# Refining a nanobody against a MIP18 family-like protein

The target was a MIP18 family-like domain-containing protein, or possibly one domain of it.

Target sequence: MNISTNNPDMGAIATEALKQVIDPEIGLNIVDLGLVYRIDFLEEERQIVLEMTLTTQFCPMGEAITNSARESLQETFGDYTTEINLVFEPRWGHHLITEEGNMFLNS

Its site brought together an early loop, carrying both acidic and hydrophobic side chains, and the partly helical stretch at the C-terminus. The binder was a 121-residue nanobody.

Starting binder sequence: QVQLVETGGGSVQAGDSLTLSCAASERGLKFINMGWYRQVPGKEREPVAALNWKTGIRNYADSVEGRFTISRDNAKNTMYLRMSSLKPEDTAVYYCAALYFDPESGFYKYWGQGTQVTVSS

The two are predicted to dock like this:
Amino acid sequence: MNISTNNPDMGAIATEALKQVIDPEIGLNIVDLGLVYRIDFLEEERQIVLEMTLTTQFCPMGEAITNSARESLQETFGDYTTEINLVFEPRWGHHLITEEGNMFLNS
Amino acid sequence: QVQLVETGGGSVQAGDSLTLSCAASERGLKFINMGWYRQVPGKEREPVAALNWKTGIRNYADSVEGRFTISRDNAKNTMYLRMSSLKPEDTAVYYCAALYFDPESGFYKYWGQGTQVTVSS
Repeated sequence: MNISTNNPDMGAIATEALKQVIDPEIGLNIVDLGLVYRIDFLEEERQIVLEMTLTTQFCPMGEAITNSARESLQETFGDYTTEINLVFEPRWGHHLITEEGNMFLNS
Repeated sequence: QVQLVETGGGSVQAGDSLTLSCAASERGLKFINMGWYRQVPGKEREPVAALNWKTGIRNYADSVEGRFTISRDNAKNTMYLRMSSLKPEDTAVYYCAALYFDPESGFYKYWGQGTQVTVSS
């Protein structure tokens, strides 16, 4: 698991919450799909900064996925606002899919 | 090489029903999903219905929900789109599509050549 975070305990909780977020075309959650790069907690601002990507730059489901991610973190961390930083560097590749994700896609 | 072959298109009257079929040339190939798209000249191809091969979950465009049903026959590696209560607005070229995942190469989307559906008022 290669998600960077400035708070390991809260990062683990956030990661589990983000497993509820499904790419609707693929049917796999965004953590196992390798779309989550970084989760930082800015305590003074009471803000979560989620750095994530999509499988392609022109994904028509991008807004639905990011909205679902925002909602999942808001439900889990009610005292925080969530900023989603959608990035395409480094470029996503299928090698970022977790072992669990590969098992799901190949079953 | 995977080929998708659509059949079942044609001309019908408003209110009629029509069933489209999509057969994949290679048996035993496991897709992530299969679905139907449609295209009216001068517009972009739009999704109509999809069936996730792993979960069995079906999704429909709002404009066809309640009227169209997607299904599959695993033995024939064939997907169907049952279209009822057809409207002139459903007139389009319908394309079958399949999303495949290869652990070494990633995701691929295969497309059929399309079949025309024409609904007269």

Every structure and binding effect described here was predicted by computation, not measured. Numbering runs sequentially along each chain and follows no antibody scheme. Each round was compared with the current lead, initially the starting design.

## CDR contacts with the target's loop and C-terminus

Round 1 changed binder asparagine 33 to arginine and glycine 106 to lysine, and the design ranked lower. Asn33, in CDR1, had hydrogen-bonded to the backbone of target Glu25, while Gly106, in CDR3, only grazed target His94. No reliable pose emerged. Two long, charged side chains may have crowded the site, but their effects could not be separated.

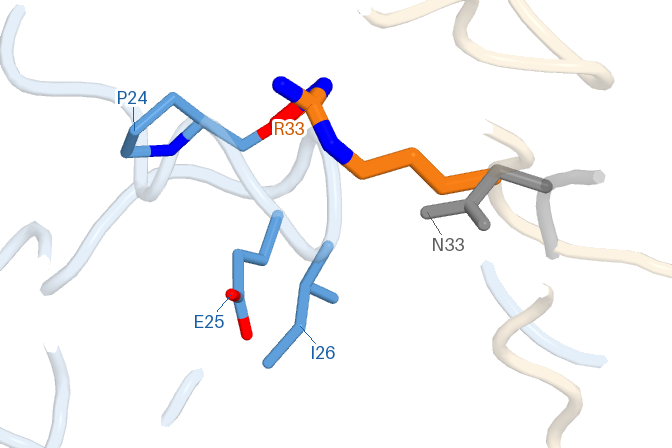
Binder asparagine 33 to arginine near target Pro24, Glu25 and Ile26, with the old side chain gray, the new one orange and target residues blue. Dashes in these pictures mark polar contacts in a single prediction; the text follows the consensus of the predictions, so the two can differ.

In round 2, changing binder asparagine 33 to histidine and lysine 54 to tyrosine underperformed in silico. Lys54, in CDR2, had lain against target Phe104 and Leu105 and hydrogen-bonded to the backbones of Leu105 and Ser107. The variant's placement was uncertain. Rigid rings might not reproduce the polar contacts of a small amide and a flexible amine.

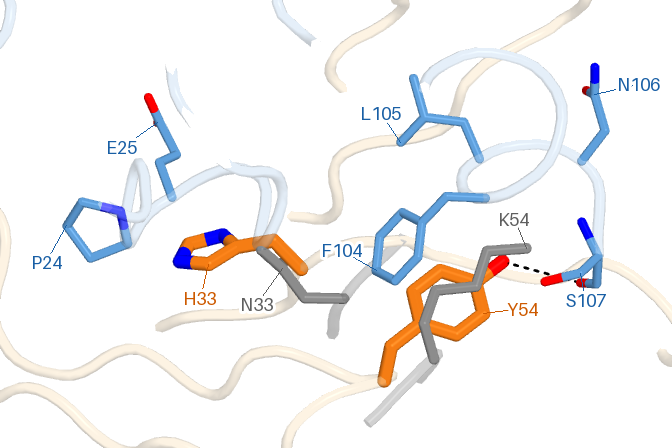
Binder asparagine 33 to histidine and lysine 54 to tyrosine, with target Glu25, Phe104, Leu105 and Ser107.

Round 3 combined binder isoleucine 32 to arginine with leucine 99 to threonine, and was inferior by the score. Ile32, in CDR1, had nestled against target Ile26 and Leu105, and Leu99, in CDR3, against target Glu25. With no dependable pose, the cause stayed open, although a charge would be expected to suit that hydrophobic pair poorly.

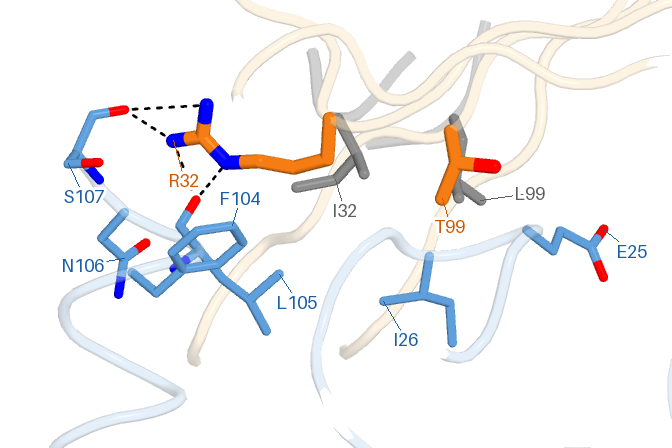
Binder isoleucine 32 to arginine and leucine 99 to threonine, with target Glu25, Ile26 and Leu105.

A single change, binder lysine 54 to arginine, ranked lower in round 4. The positive charge remained, yet the complex could not be modelled confidently. Lysine's compact amine may have fitted the target's C-terminal backbone better than a broad guanidinium group.

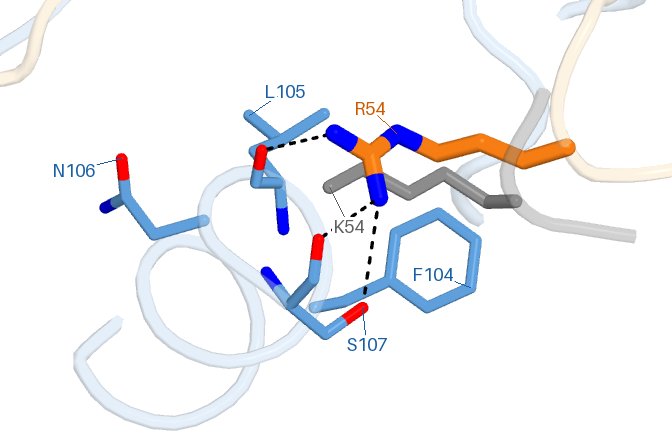
Binder lysine 54 to arginine beside target Phe104, Leu105 and Ser107.

Round 5 changed binder lysine 30 to arginine and leucine 99 to phenylalanine, and also underperformed in silico. Lys30, in CDR1, had rested on target Ser107, and Leu99 on target Glu25. Both replacements added bulk, but the uncertain pose could not show whether either clashed.

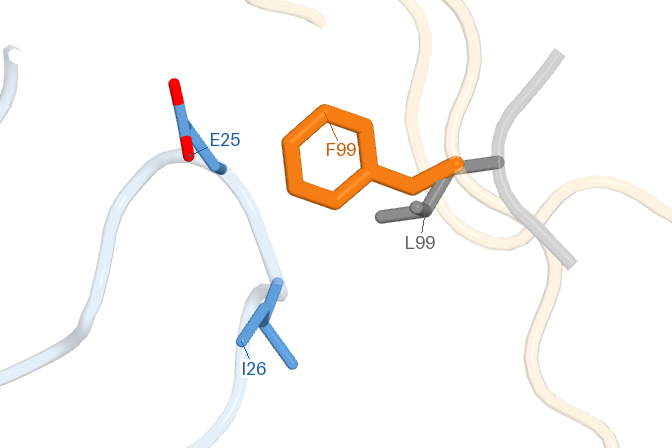
Binder leucine 99 to phenylalanine near target Glu25 and Ile26.

Binder glutamate 104 to glutamine, in round 6, ranked about level and was not kept. This CDR3 residue had bonded to target His94 through its own backbone, which may explain why its charge seemed dispensable. The variant lacked a trustworthy pose, so survival of that hydrogen bond was unconfirmed.

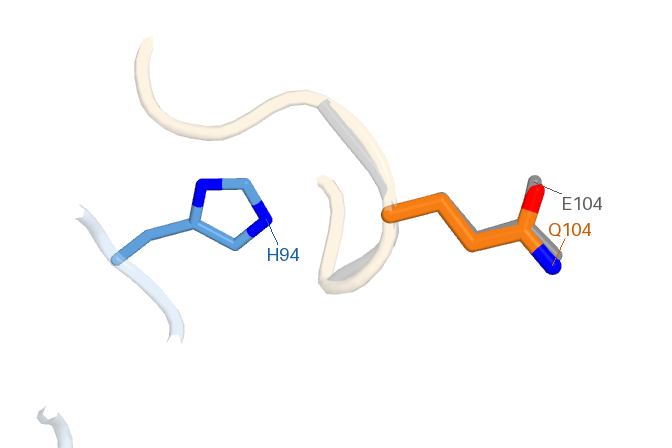
Binder glutamate 104 to glutamine beside target His94.

In round 7, binder phenylalanine 107 to leucine proved inferior by the score. The CDR3 ring had spanned target Ile26, Trp92 and Leu105, touching both halves of the site. No convincing pose was found with leucine, which was probably too small to cover this hydrophobic patch.

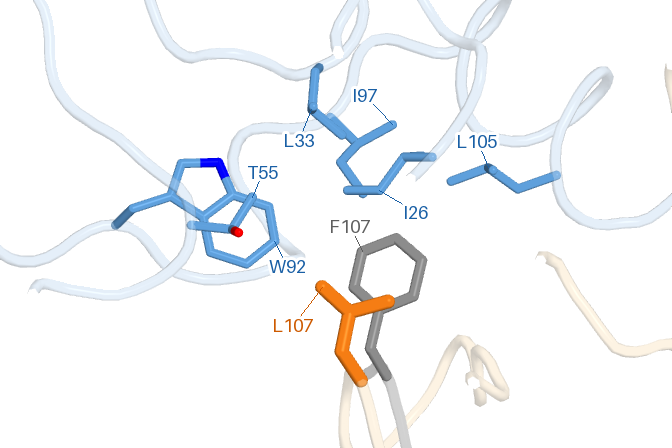
Binder phenylalanine 107 to leucine among target Ile26, Leu33, Trp92 and Leu105.

Round 8 changed binder lysine 30 to serine and left the ranking essentially unchanged. The shorter side chain hardly reached target Ser107, suggesting that lysine's contact there had contributed little. The starting design remained the current lead.

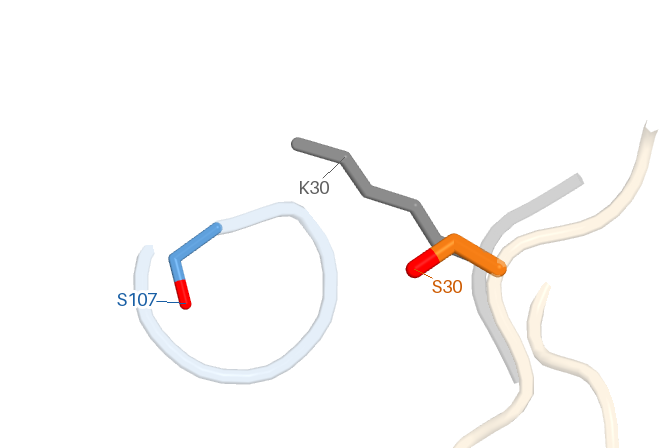
Binder lysine 30 to serine near target Ser107.

## The CDR3 tip and the CDR2 face

Round 9 paired binder isoleucine 57 to methionine with proline 103 to aspartate, and the design ranked higher. In CDR3, Asp103 kept proline's backbone hydrogen bond to target His94 and turned simple packing on target Asn106 into a hydrogen bond, a natural role for a carboxylate facing an amide. Neither residue at CDR2 position 57 touched the target steadily, while binder Asn52 gained a bond to the backbone of target Glu25. Both changes entered the current lead, with credit unresolved.

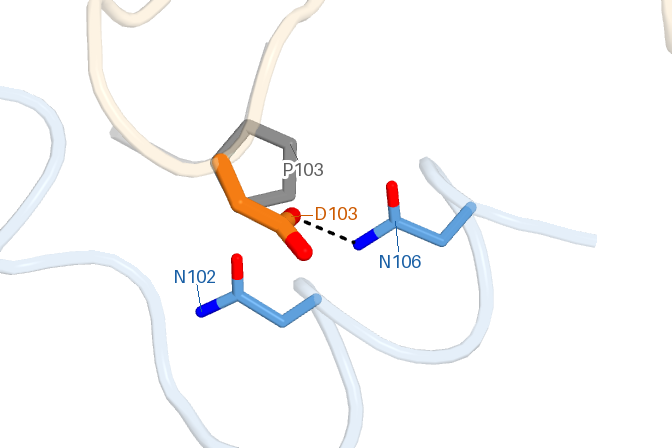
Binder proline 103 to aspartate beside target Asn102 and Asn106.

In round 10, binder serine 105 to threonine made no appreciable difference by the score and was set aside. Either side chain at this CDR3 position merely brushed target His94, so the extra methyl group apparently added no useful contact.

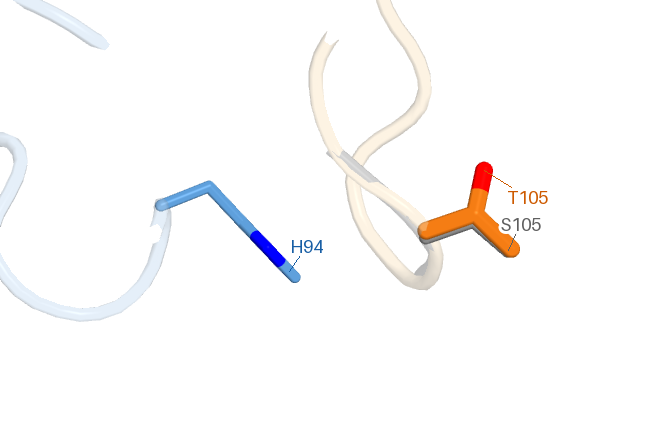
Binder serine 105 to threonine near target His94.

Binder asparagine 52 to valine outperformed the current lead in silico in round 11 and was carried forward. This CDR2 position traded hydrogen bonds to the backbones of target Glu25 and Ile26 for packing against Ile26 and Gly27. Binder Asn59 began touching target Pro24 and bonding to its backbone, while binder Lys54 lost its packing on target Leu105 and binder Leu99 its packing on target Glu25. A compact hydrophobic side chain seemed to let CDR2 settle better against the loop.

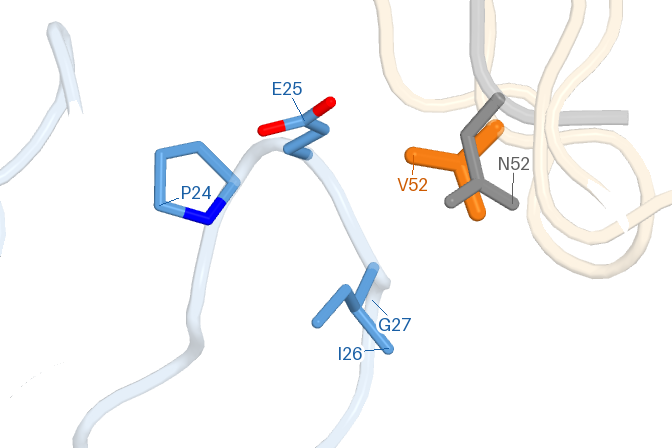
Binder asparagine 52 to valine against target Pro24, Glu25, Ile26 and Gly27.

Round 12 changed binder lysine 54 to arginine and aspartate 103 to glutamate, and ranked far lower. Arg54 still touched target Phe104 and hydrogen-bonded to Ser107, but lost the bond to that serine's backbone. Glu103 kept its backbone bond to target His94 and reached Asn102, but no longer bonded to Asn106. Both longer side chains thus gave up polar contacts, and either could have contributed.

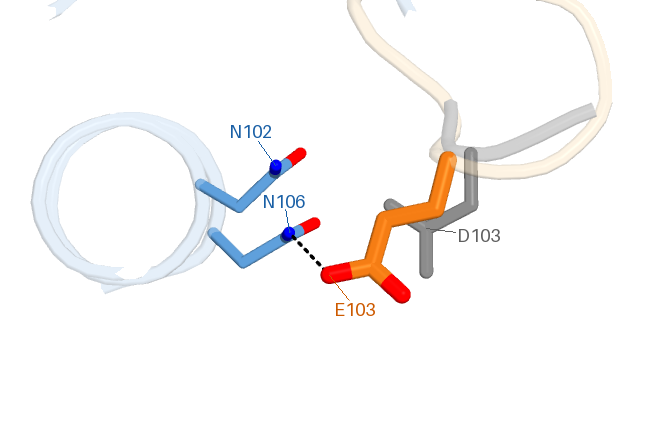
Binder aspartate 103 to glutamate beside target Asn102 and Asn106.

Round 13, with binder methionine 57 to isoleucine and phenylalanine 101 to arginine, was greatly inferior by the score. Met57 had by then come to rest on target Pro24, and Phe101, in CDR3, covered target Ile97, Leu105 and Asn106. The variant had no reliable pose. Putting a charge on that largely hydrophobic surface was a plausible cause, although the reversal at 57 may also have mattered.

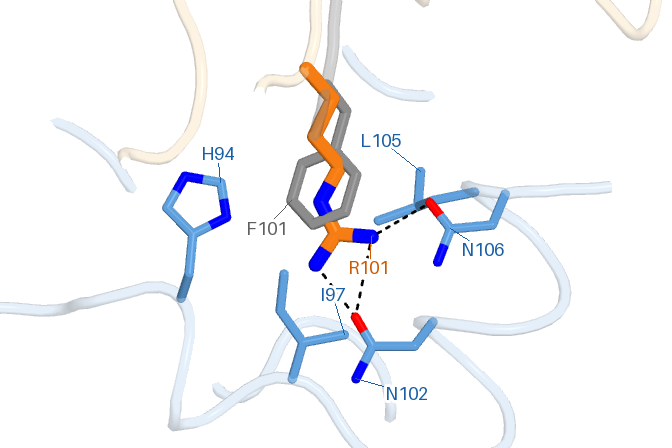
Binder phenylalanine 101 to arginine among target Ile97, Leu105 and Asn106.

Round 14 repeated binder serine 105 to threonine, which now underperformed heavily in silico. Contact with target His94 stayed marginal, and binder Thr55 gained packing on target Phe104. These contacts did not explain why a change tolerated in an earlier lead fared so poorly here.

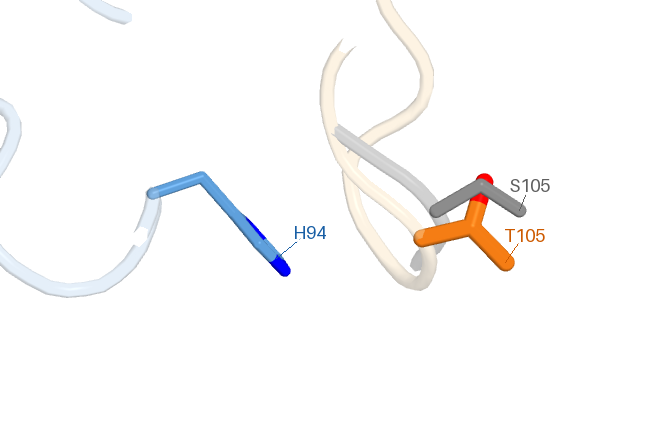
Binder serine 105 to threonine, shown with target His94.

In round 15, binder lysine 54 to arginine together with serine 105 to threonine ranked much lower. The pose was too uncertain to show what became of the contacts with target Phe104, Ser107 and His94. Each change had already fared poorly alone, and combining them brought no rescue.

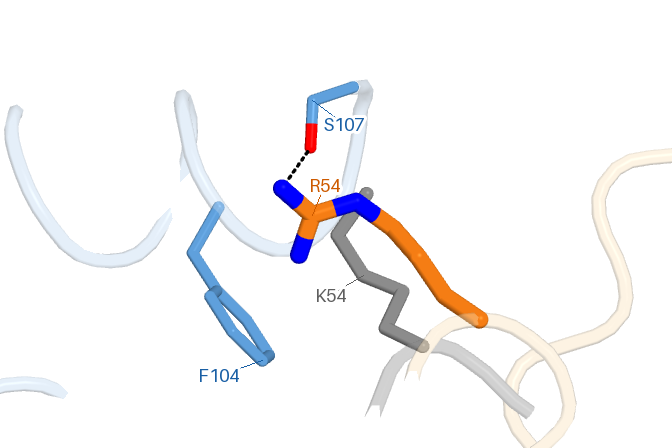
Binder lysine 54 to arginine near target Phe104 and Ser107.

Round 16 joined binder aspartate 103 to glutamate with serine 105 to threonine, and was inferior by the score. Glu103 retained the hydrogen bonds to target His94 and Asn106 and added packing on Asn102, while Thr105 scarcely met His94. The loss was smaller than with threonine alone, for reasons the contacts left unclear.

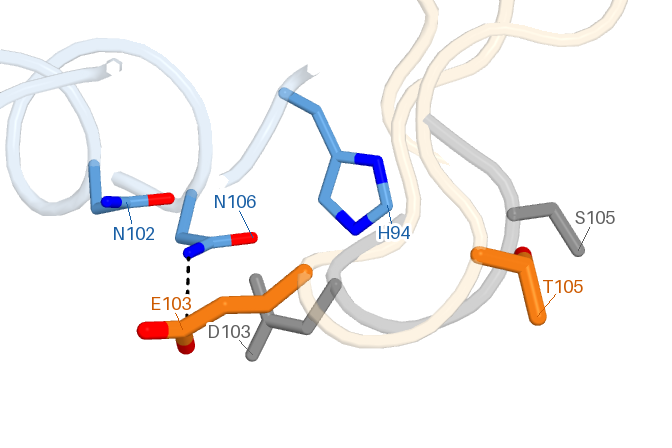
Binder aspartate 103 to glutamate and serine 105 to threonine, with target His94, Asn102 and Asn106.

Changing binder valine 52 to methionine and glycine 106 to serine underperformed severely in silico in round 17. Val52 had fitted against target Ile26 and Gly27, and Gly106 had skimmed target His94. No confident placement emerged. Methionine may have been too long, or CDR3 may have needed glycine's backbone freedom.

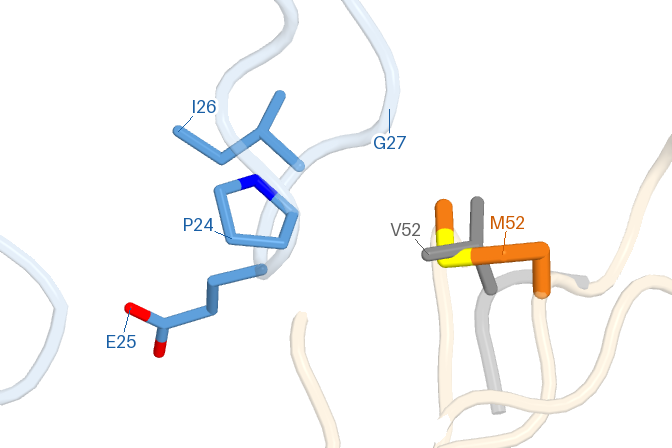
Binder valine 52 to methionine near target Pro24, Glu25, Ile26 and Gly27.

## CDR3 at the target helix, and the CDR1 loop

Round 18 tested binder aspartate 103 to glutamate alone, and it ranked lower. Glutamate preserved the hydrogen bonds to target His94 and Asn106 and also touched Asn102. The contacts therefore offered no explanation, though a longer side chain can cost more to hold in place.

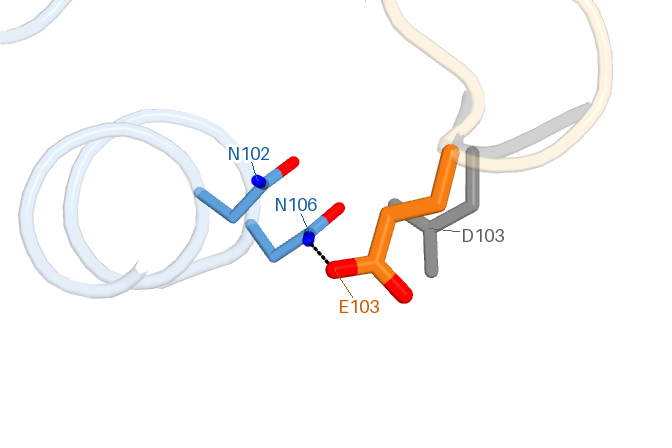
Binder aspartate 103 to glutamate, shown with target Asn102 and Asn106.

Round 19 combined binder phenylalanine 31 to proline with aspartate 103 to glutamate, and was superior by the score, so both were kept. Glu103 made the same contacts as in round 18, and neither residue at CDR1 position 31 touched the target steadily. Binder Val52 gained packing on target Glu25, while binder framework residue Pro47 lost contact with target Pro60. Because glutamate alone had ranked lower, the gain appeared to depend on the proline, perhaps through a stiffer CDR1. Proline was never tested without glutamate.

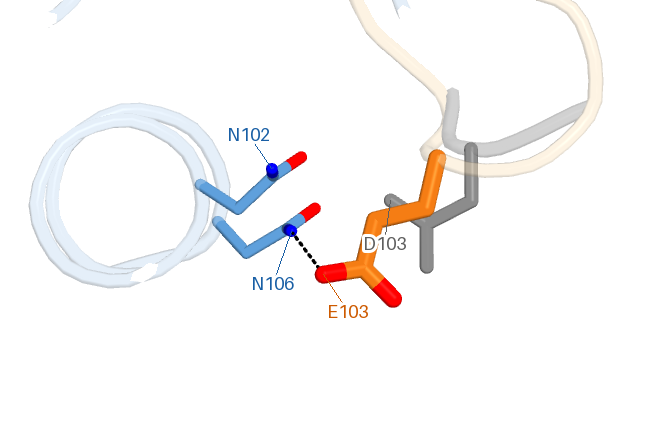
Binder aspartate 103 to glutamate near target Asn102 and Asn106.

## The assembled interface

The round 19 design was the best overall and ranked far higher than the start, with a moderately confident predicted interface. It differed from the starting binder at Pro31, Val52, Met57 and Glu103.

Final binder sequence: QVQLVETGGGSVQAGDSLTLSCAASERGLKPINMGWYRQVPGKEREPVAALVWKTGMRNYADSVEGRFTISRDNAKNTMYLRMSSLKPEDTAVYYCAALYFDEESGFYKYWGQGTQVTVSS

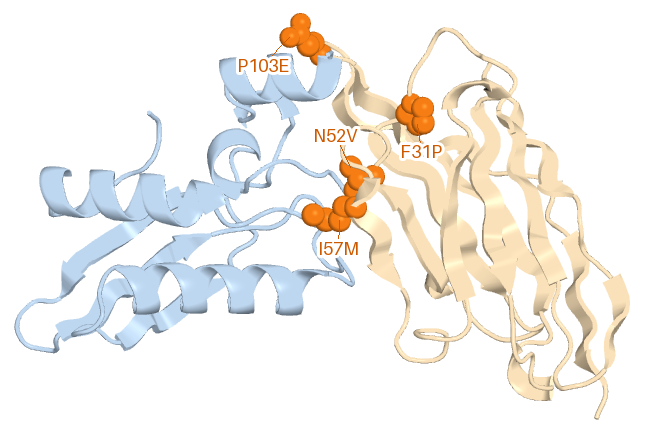
The whole final complex, with the target pale blue, the binder pale orange and side chains that differ from the start as orange spheres.

The predictions favored hydrophobic cover for target Ile26 and Leu105, supplied by binder Ile32, Phe101 and Phe107. Along the target loop from Pro24 to Gly27, they favored compact Val52, accompanied by Met57 packing and backbone hydrogen bonds from Asn33 and Asn59. At the target's C-terminus they preferred binder Lys54 against Phe104 and Ser107. Binder positions 103 and 104 held target His94 through their backbones, with an acidic side chain at 103 reaching target Asn106: aspartate ranked higher with binder Phe31, while glutamate appeared in the best design alongside Pro31.

The clearest changes to avoid in the binder were arginine at 54, leucine at 107 and, once Val52 was present, threonine at 105. Charges at 32 or 101 and larger residues at 33, 52 or 106 were also disfavored by the predictions, though only in paired changes.